# A helical minibinder at the surface of an Eae-like protein

The starting design was a 63-residue minibinder whose three helices lay against the helices and loops of an Eae-like protein from Enterobacteriaceae.

Target sequence: MKSEGLTPAQLAERNAEYVTEISRLEQERSALAAENVGLKHAMAVTLEHVSVTDAGQAGVAAMIINDALHHSETPATDAFMAEGKTEARKEGAYFVANRMLAAWKAGFIDDTAKNAADIARMILTSTEFMANAPEGDFDRSFSDGVLEDIAEQLRKGVIQ

Starting binder: MTKVEKAAIFMAKIRKRFLRLAYGESPKKKKVILSIHEDYLSFMAQSFTKEQLKELKERVIAQ

Co-folded model of the target and the binder:
């Protein structure tokens, strides 16, 4: 039996409706995944303050929360969120590398095109150390410490 | 080698490149160069725990 005889324009309109619905469903999936992660985080943080060995209602609450975390294993959500983190890390590396190349092109970096490209490539390659990395803590002491040491070396005229 | 040890070697190489780029430059150019390096360090820090960052800092600086 032939299809219902949709014209090319009617087929295009139906495909556009499918794309719109798919986009809506993807946005809804992303929102649900974020809610799931937030709820699991709140439960995990709560267990830092109560223990299943605590007496009374605190111990009961800890047992309930611990059981909920055990039953809320979400491998599909976890995989989805990990893919998003991987993409965000890749975009961050591109941002830094592009900023370096733009500074070179604008004359703020006095180096050859080859050396500038090599540094940008090294920055992009750094994403290899970040694959499947745990969620990092916010801690400015690392960056501040390394930058302070560099500033001291530049003041003293030390070249490494 | 551990992940931190490998990353420290790699990041120390990048640190040396930025130090040499900034060495002898005007204050205006030096500020730009170090700001880019700061962005890189902040970006990399997001994938290490606080304990790993303590080790990473020591290894990168000591290189």

All structures and effects described here were computed from predictions of the binding interface, and none was measured. Residues mentioned with numbers up to 63 belong to the binder, and those from 89 upward to the target.

Binder helix 1 set F10, I14 and F18 against the target's I119 to F129 stretch, while R15 formed a salt bridge with target D149. Helix 2 paired D39 with target R99 and rested L41 among target F142, S143, V146 and L147. Helix 3 also covered target F142. Each step below edited the best design so far, called the parent, and was compared with it.

## Helices 1 and 2 and the loop before helix 3

Engineered into the starting design, S42->T/F48->S was predicted to loosen binding greatly. Binder S42 had only grazed target S143, and F48, in the loop after helix 2, had brushed G136 and D137. The variant could not be placed reliably, which such light contacts do not explain. The phenylalanine may have supported the binder's own fold.

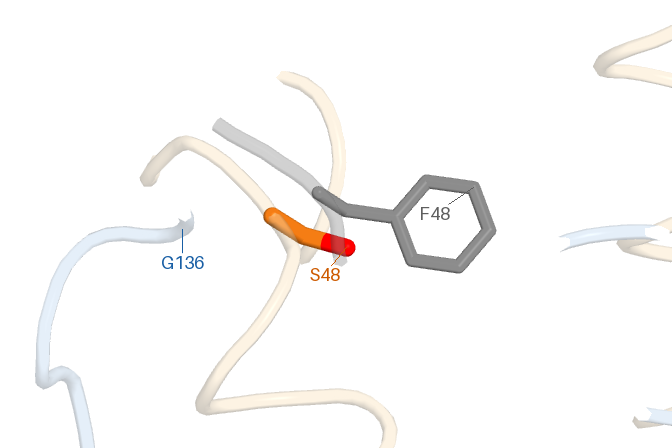
F48->S near target G136, with the variant overlaid on the parent's pose; the old side chain is gray, the new one orange and target residues blue. Only one of the repeated predictions is pictured each time, with dashes for its possible hydrogen bonds; the text counts only contacts that most of the models share.

For the F10->L variant, predicted binding improved, and it became the parent. In helix 1, leucine kept the ring's contacts with target M122, T125 and S126 but gave up F129, which binder K3 now touched. Binder I14 and R17 gained packing on I123 and M122, respectively, although K50 lost a backbone hydrogen bond to D137. A smaller hydrophobic side chain may have let the helix settle more closely.

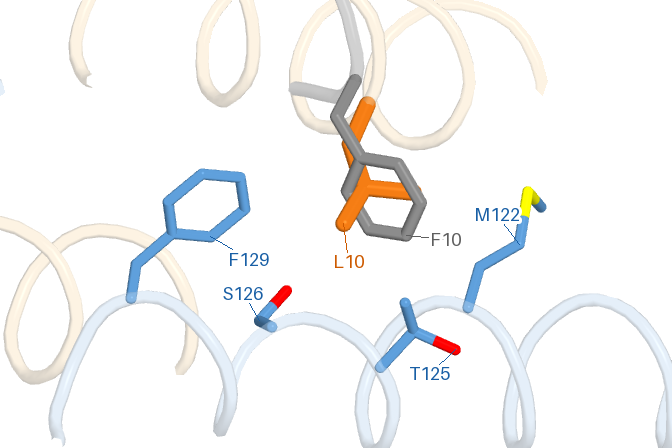
F10->L beside target M122, T125, S126 and F129.

The modelled interaction of the I36->N/Q63->L variant lost much of the parent's strength. I36 in helix 2 had lain against target R99 and M100, whereas the terminal Q63 scarcely reached Q160. No dependable arrangement emerged. Putting a polar amide on a nonpolar contact seems the likelier cause, though the edits were not separated.

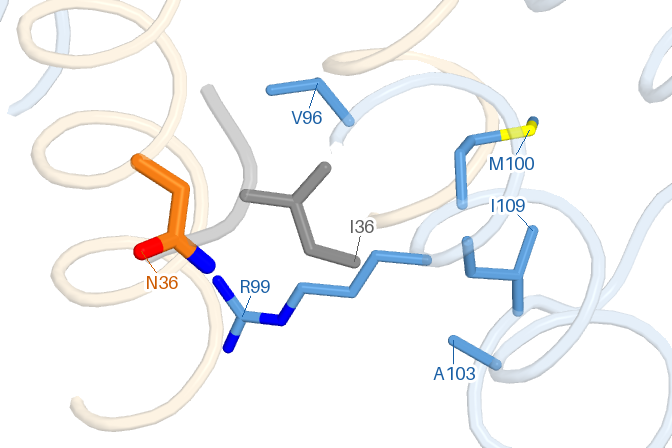
I36->N overlaid on the parent's pose, among target V96, R99, M100, A103 and I109.

## Around target F108, F129 and F142

When the binder took on K3->V/K29->M, its predicted engagement was impaired. V3, at the start of helix 1, still touched target F129, and M29 in helix 2 still touched F108. Binder K28 lost its own contact with F108, while L21 gained M100 and E25 moved away from the like-charged D110. These mixed changes offer no clear explanation.

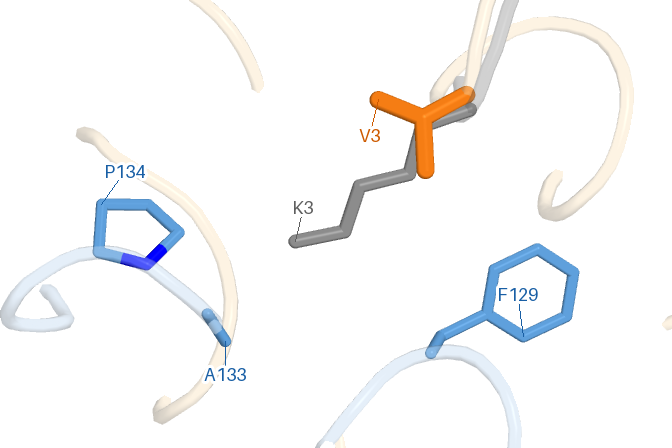
K3->V near target F129, A133 and P134.

With Q52->V/L53->I, the binder's computed hold loosened sharply. In helix 3, Q52 had skimmed target P134 and L53 had leaned on F142; the variant's placement was uncertain. Valine and isoleucine both branch next to the backbone and favor helices less than the residues they replaced, so the pair may have unsettled this helix.

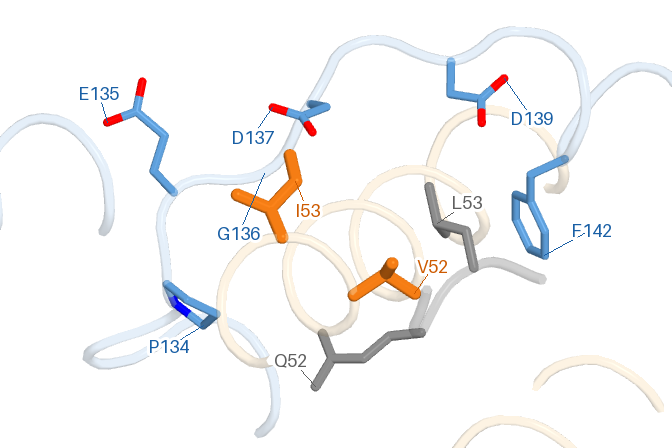
Q52->V/L53->I overlaid on the parent's pose, near target P134, D137, D139 and F142.

Introduced into the parent, K3->R/S42->D tightened predicted binding, and both edits were carried forward. Where K3 had rested against target F129, R3 hydrogen-bonded to its backbone and reached A133. In helix 2, D42 turned a marginal contact with S143 into a hydrogen bond and formed a salt bridge with R140. Binder K50 regained its bond to D137, while F43 lost contact with V96 and Q46 lost a backbone bond to R89. Both new side chains found complementary polar partners, so either could have contributed.

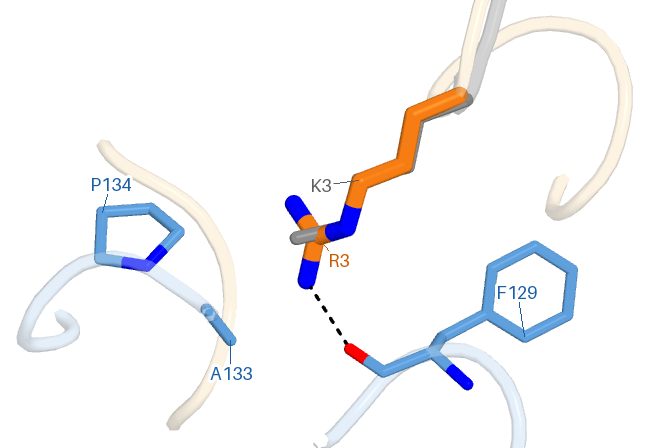
K3->R beside target F129, A133 and P134.

For the I14->R/K57->R variant, binding was predicted to deteriorate severely. I14 in helix 1 had fitted against target M122 and I123, and K57 in helix 3 against F142 and G145. The model gave no trustworthy placement. Lysine to arginine preserves charge, so suspicion falls more on the long, charged side chain introduced at the hydrophobic site around position 14.

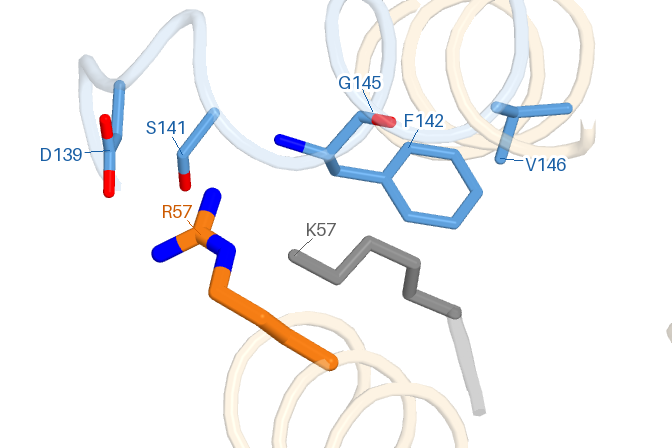
K57->R overlaid on the parent's pose, near target D139, S141, F142, G145 and V146.

## The target's G136 loop and the helix beyond it

The interaction made by Q46->M/F48->L was computed to be far weaker than the parent's. M46, near the end of helix 2, kept the backbone hydrogen bond to target G136. L48 engaged more than F48 had, touching M130 and bonding backbone to backbone with D137. Binder R3 and L10 also gained packing on F129, while T49 lost P134. The contacts do not account for so large a decline, a reminder that added contacts need not make a better design.

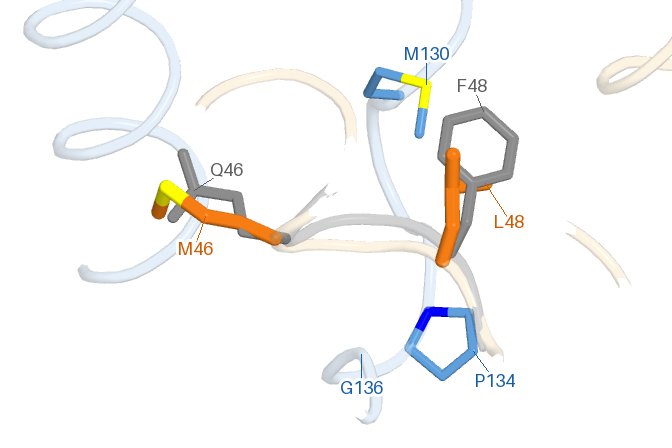
Q46->M/F48->L beside target M130, P134 and G136.

Once the binder carried K29->S/L41->F, its expected engagement was badly impaired. Both positions lie in helix 2, where K29 had touched target F108 and L41 had nestled among F142, S143, V146 and L147. The variant had no well-defined bound position. An aromatic ring may have crowded the leucine's site, but this step alone could not exclude a cost from shortening K29.

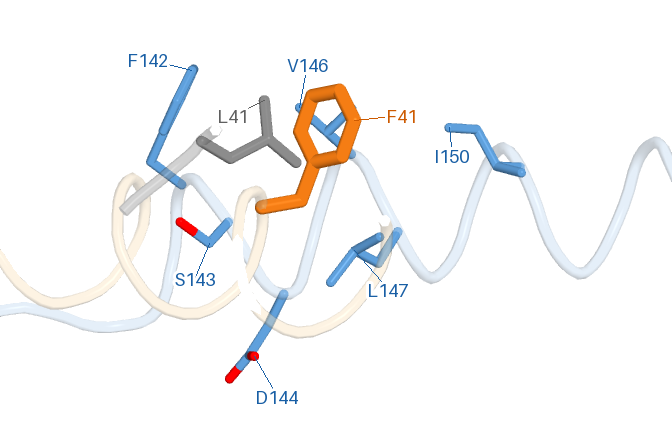
L41->F overlaid on the parent's pose, among target F142, S143, V146, L147 and I150.

## The two ends of helix 1

With L19->Y/R20->K, the predicted hold was essentially unchanged, and the parent was retained. Y19 kept the leucine's contacts with target Q153 and L154, extended to V158 and Q160, and hydrogen-bonded to the backbones of Q153 and V158. R20 had hardly reached I159, and K20 had no consistent partner. Binder R17 and Y23 also gained hydrogen bonds to the target backbone. Such bonds may have done little more than replace bonds to water.

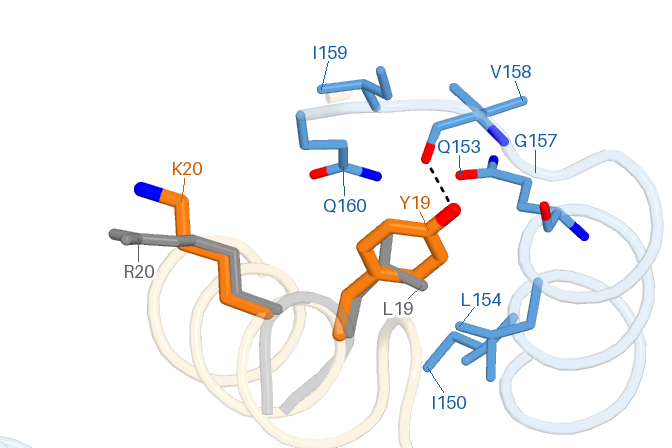
L19->Y/R20->K beside target Q153, L154, V158, I159 and Q160.

Built into the parent, A7->D/R20->F drastically loosened modelled binding. Binder A7 had sat against target F129, while R20 had made only its faint contact with I159. No reliable complex was obtained. A carboxylate pressed against a phenyl ring would lose water without gaining a charged partner, which makes D7 a plausible, though unisolated, cause.

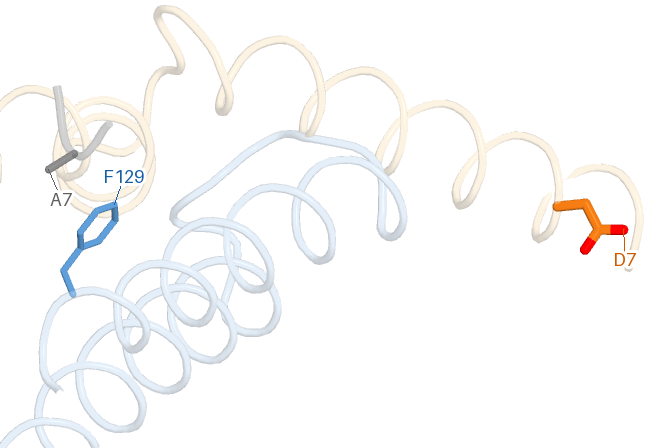
A7->D overlaid on the parent's pose, next to target F129.

For the L19->T variant, predicted binding persisted about unchanged, and the edit was not kept. Threonine retained target L154 and exchanged Q153 for I150. Binder R20 gained a hydrogen bond to the backbone of Q160, while A22 lost contact with L154. Taken with the tyrosine variant, this suggests that position 19 tolerates quite different sizes and polarities.

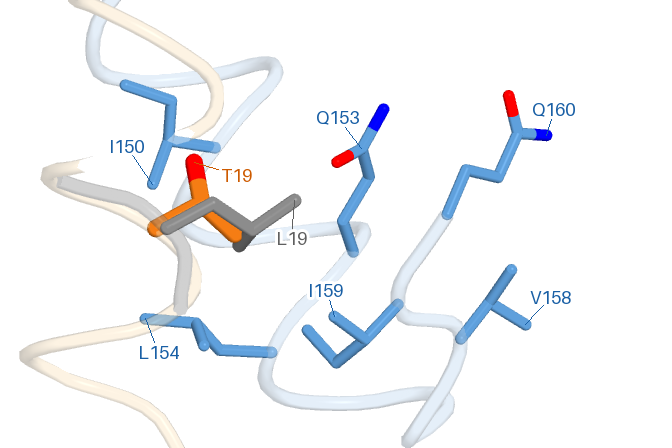
L19->T near target I150, Q153, L154 and Q160.

The computed interaction of the R3->V variant lost strength against the parent. Valine rested on target F129 but gave up the arginine's hydrogen bond to that residue's backbone and its contact with A133. Because this edit stood alone, it showed that arginine outperformed valine here, probably through its reach and its ability to donate hydrogen bonds. That also fits the earlier decline with K3->V/K29->M.

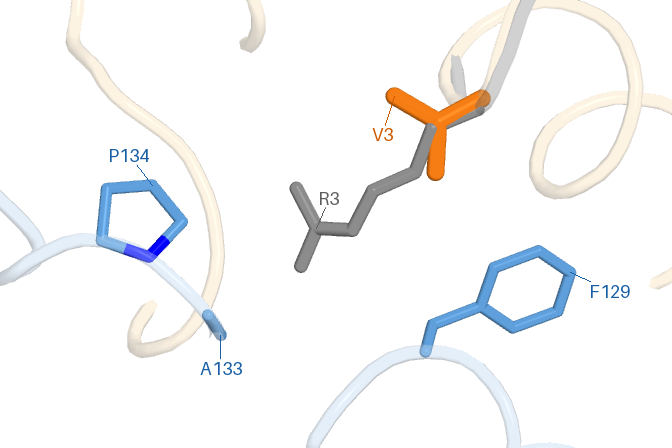
R3->V beside target F129, A133 and P134.

When the binder took on L21->G/F48->P, its engagement was predicted to suffer greatly. L21, near the end of helix 1, had touched target I109, D111 and I119, while F48 lay lightly by G136 and D137. The variant could not be positioned with confidence. Glycine removes the packing side chain and proline constrains the backbone, so either might have been responsible. Every replacement of F48 accompanied a large decline, though always alongside another edit.

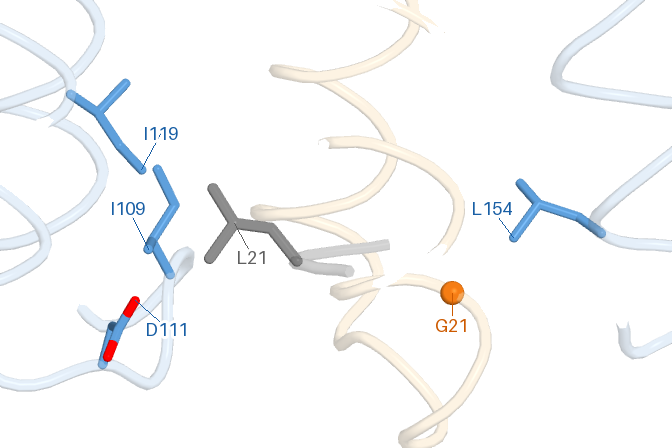
L21->G overlaid on the parent's pose, among target I109, D111, I119 and L154.

## Nonpolar surfaces facing helices 1 and 2

With F43->V/Q63->N, the binder's predicted hold tightened, and this variant became the parent. V43 in helix 2 stayed against target G92 and A93 but no longer reached M130, which binder S47 also ceased to touch. At the terminus, N63 had no lasting contact where Q63 had grazed Q160. Glycine and alanine allow a close approach to the target helix, which a compact side chain may suit, but the contacts show only losses and neither edit was tested alone.

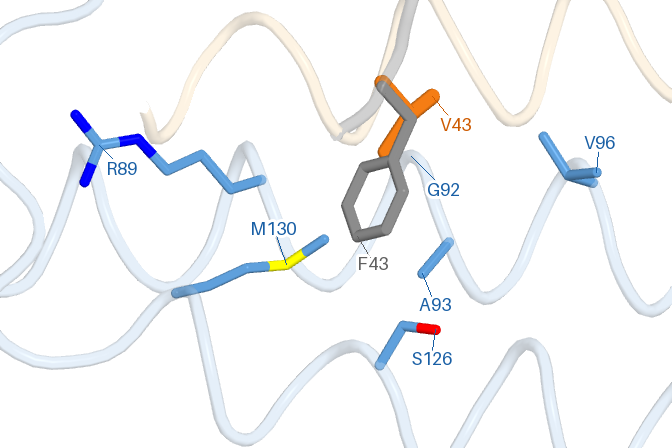
F43->V among target R89, G92, A93, V96, S126 and M130.

Engineered into this parent, K16->A/L21->F was predicted to loosen binding greatly. In helix 1, K16 had lain along target Q160, and L21 against I109, D111 and I119. The bound arrangement became uncertain. Together with the glycine variant, this hints that position 21 needs a hydrophobic side chain of moderate size, although a second edit clouded both results.

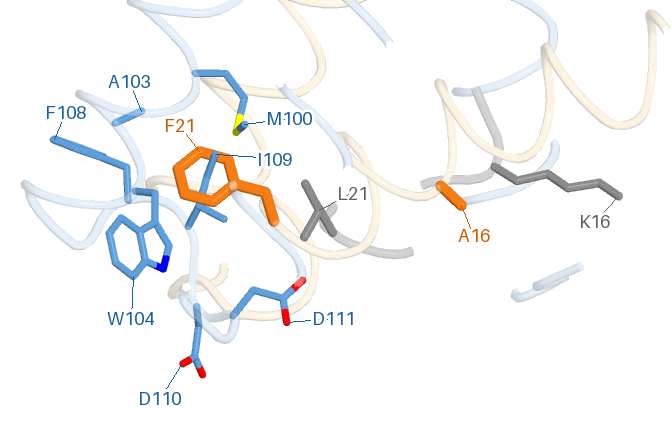
K16->A/L21->F overlaid on the parent's pose, near target M100, W104, F108, I109 and D111.

For L41->F alone, computed binding deteriorated steeply. The leucine had fitted among target F142, S143, V146 and L147, and with phenylalanine there was again no convincing placement. This edit was therefore sufficient for a large decline without K29->S. Since both side chains are hydrophobic, size and shape probably made the difference.

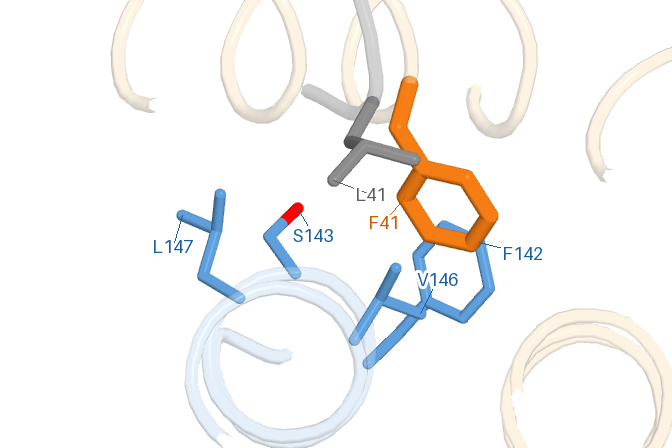
L41->F overlaid on the parent's pose, beside target F142, S143, V146 and L147.

The predicted interaction of the I14->Q/V43->M variant fell far below the parent's. Q14 kept target M122 and hydrogen-bonded to the backbone of I119, but lost I123. Nearby, binder L10 lost T125, and F18 lost M100 and I123. M43 kept G92 and A93 and added S126 and M130, while binder K13, H37 and D39 also gained packing. Disrupted hydrophobic packing along helix 1 would fit both this result and the arginine variant at position 14, although renewed bulk at 43 may have contributed.

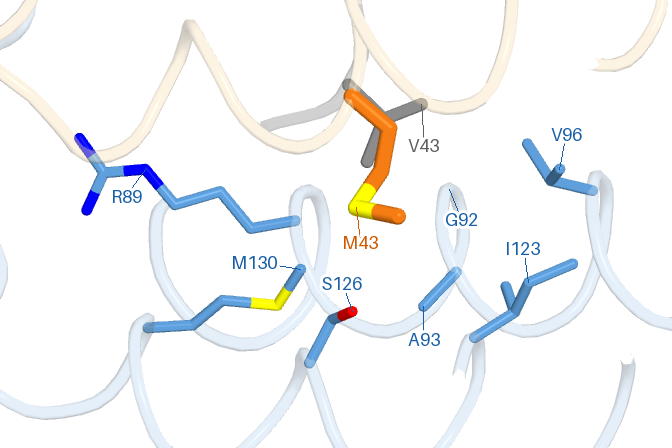
V43->M among target G92, A93, V96, I123, S126 and M130.

## The whole interface

The best design overall carried K3->R/F10->L/S42->D/F43->V/Q63->N. It ranked far above the start in predicted binding, and its interface was modelled with confidence.

Final binder: MTRVEKAAILMAKIRKRFLRLAYGESPKKKKVILSIHEDYLDVMAQSFTKEQLKELKERVIAN

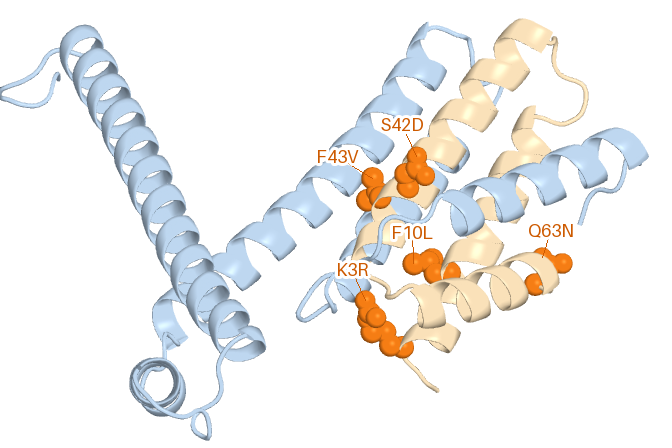
The final complex, with the target pale blue, the binder pale orange and side chains that differ from the start shown as orange spheres.

The predictions favor a binder with closely fitted hydrophobic side chains. The clearest cases are leucine at 10, against target M122, T125 and S126, and leucine at 41, against the F142 to L147 stretch; each outperformed phenylalanine in a direct comparison. Paired edits more tentatively support alanine at 7, isoleucine at 14 and 36, leucine at 21 and a compact valine at 43.

Around that packing, the predictions favor polar side chains with specific partners: arginine at 3 for the backbone of target F129 and, less certainly, aspartate at 42 for R140 and S143. The salt bridges from binder R15 to target D149 and from D39 to R99 remained in the best design but were never tested by an edit. Position 19 appears to allow some variety.

The predictions argue against aromatic bulk at 41 and, with the caution due to paired edits, against charged or polar residues at 7, 14 and 36, large size changes at 21, branching next to the backbone at 52 and 53, and replacing F48, however little it appears to touch the target.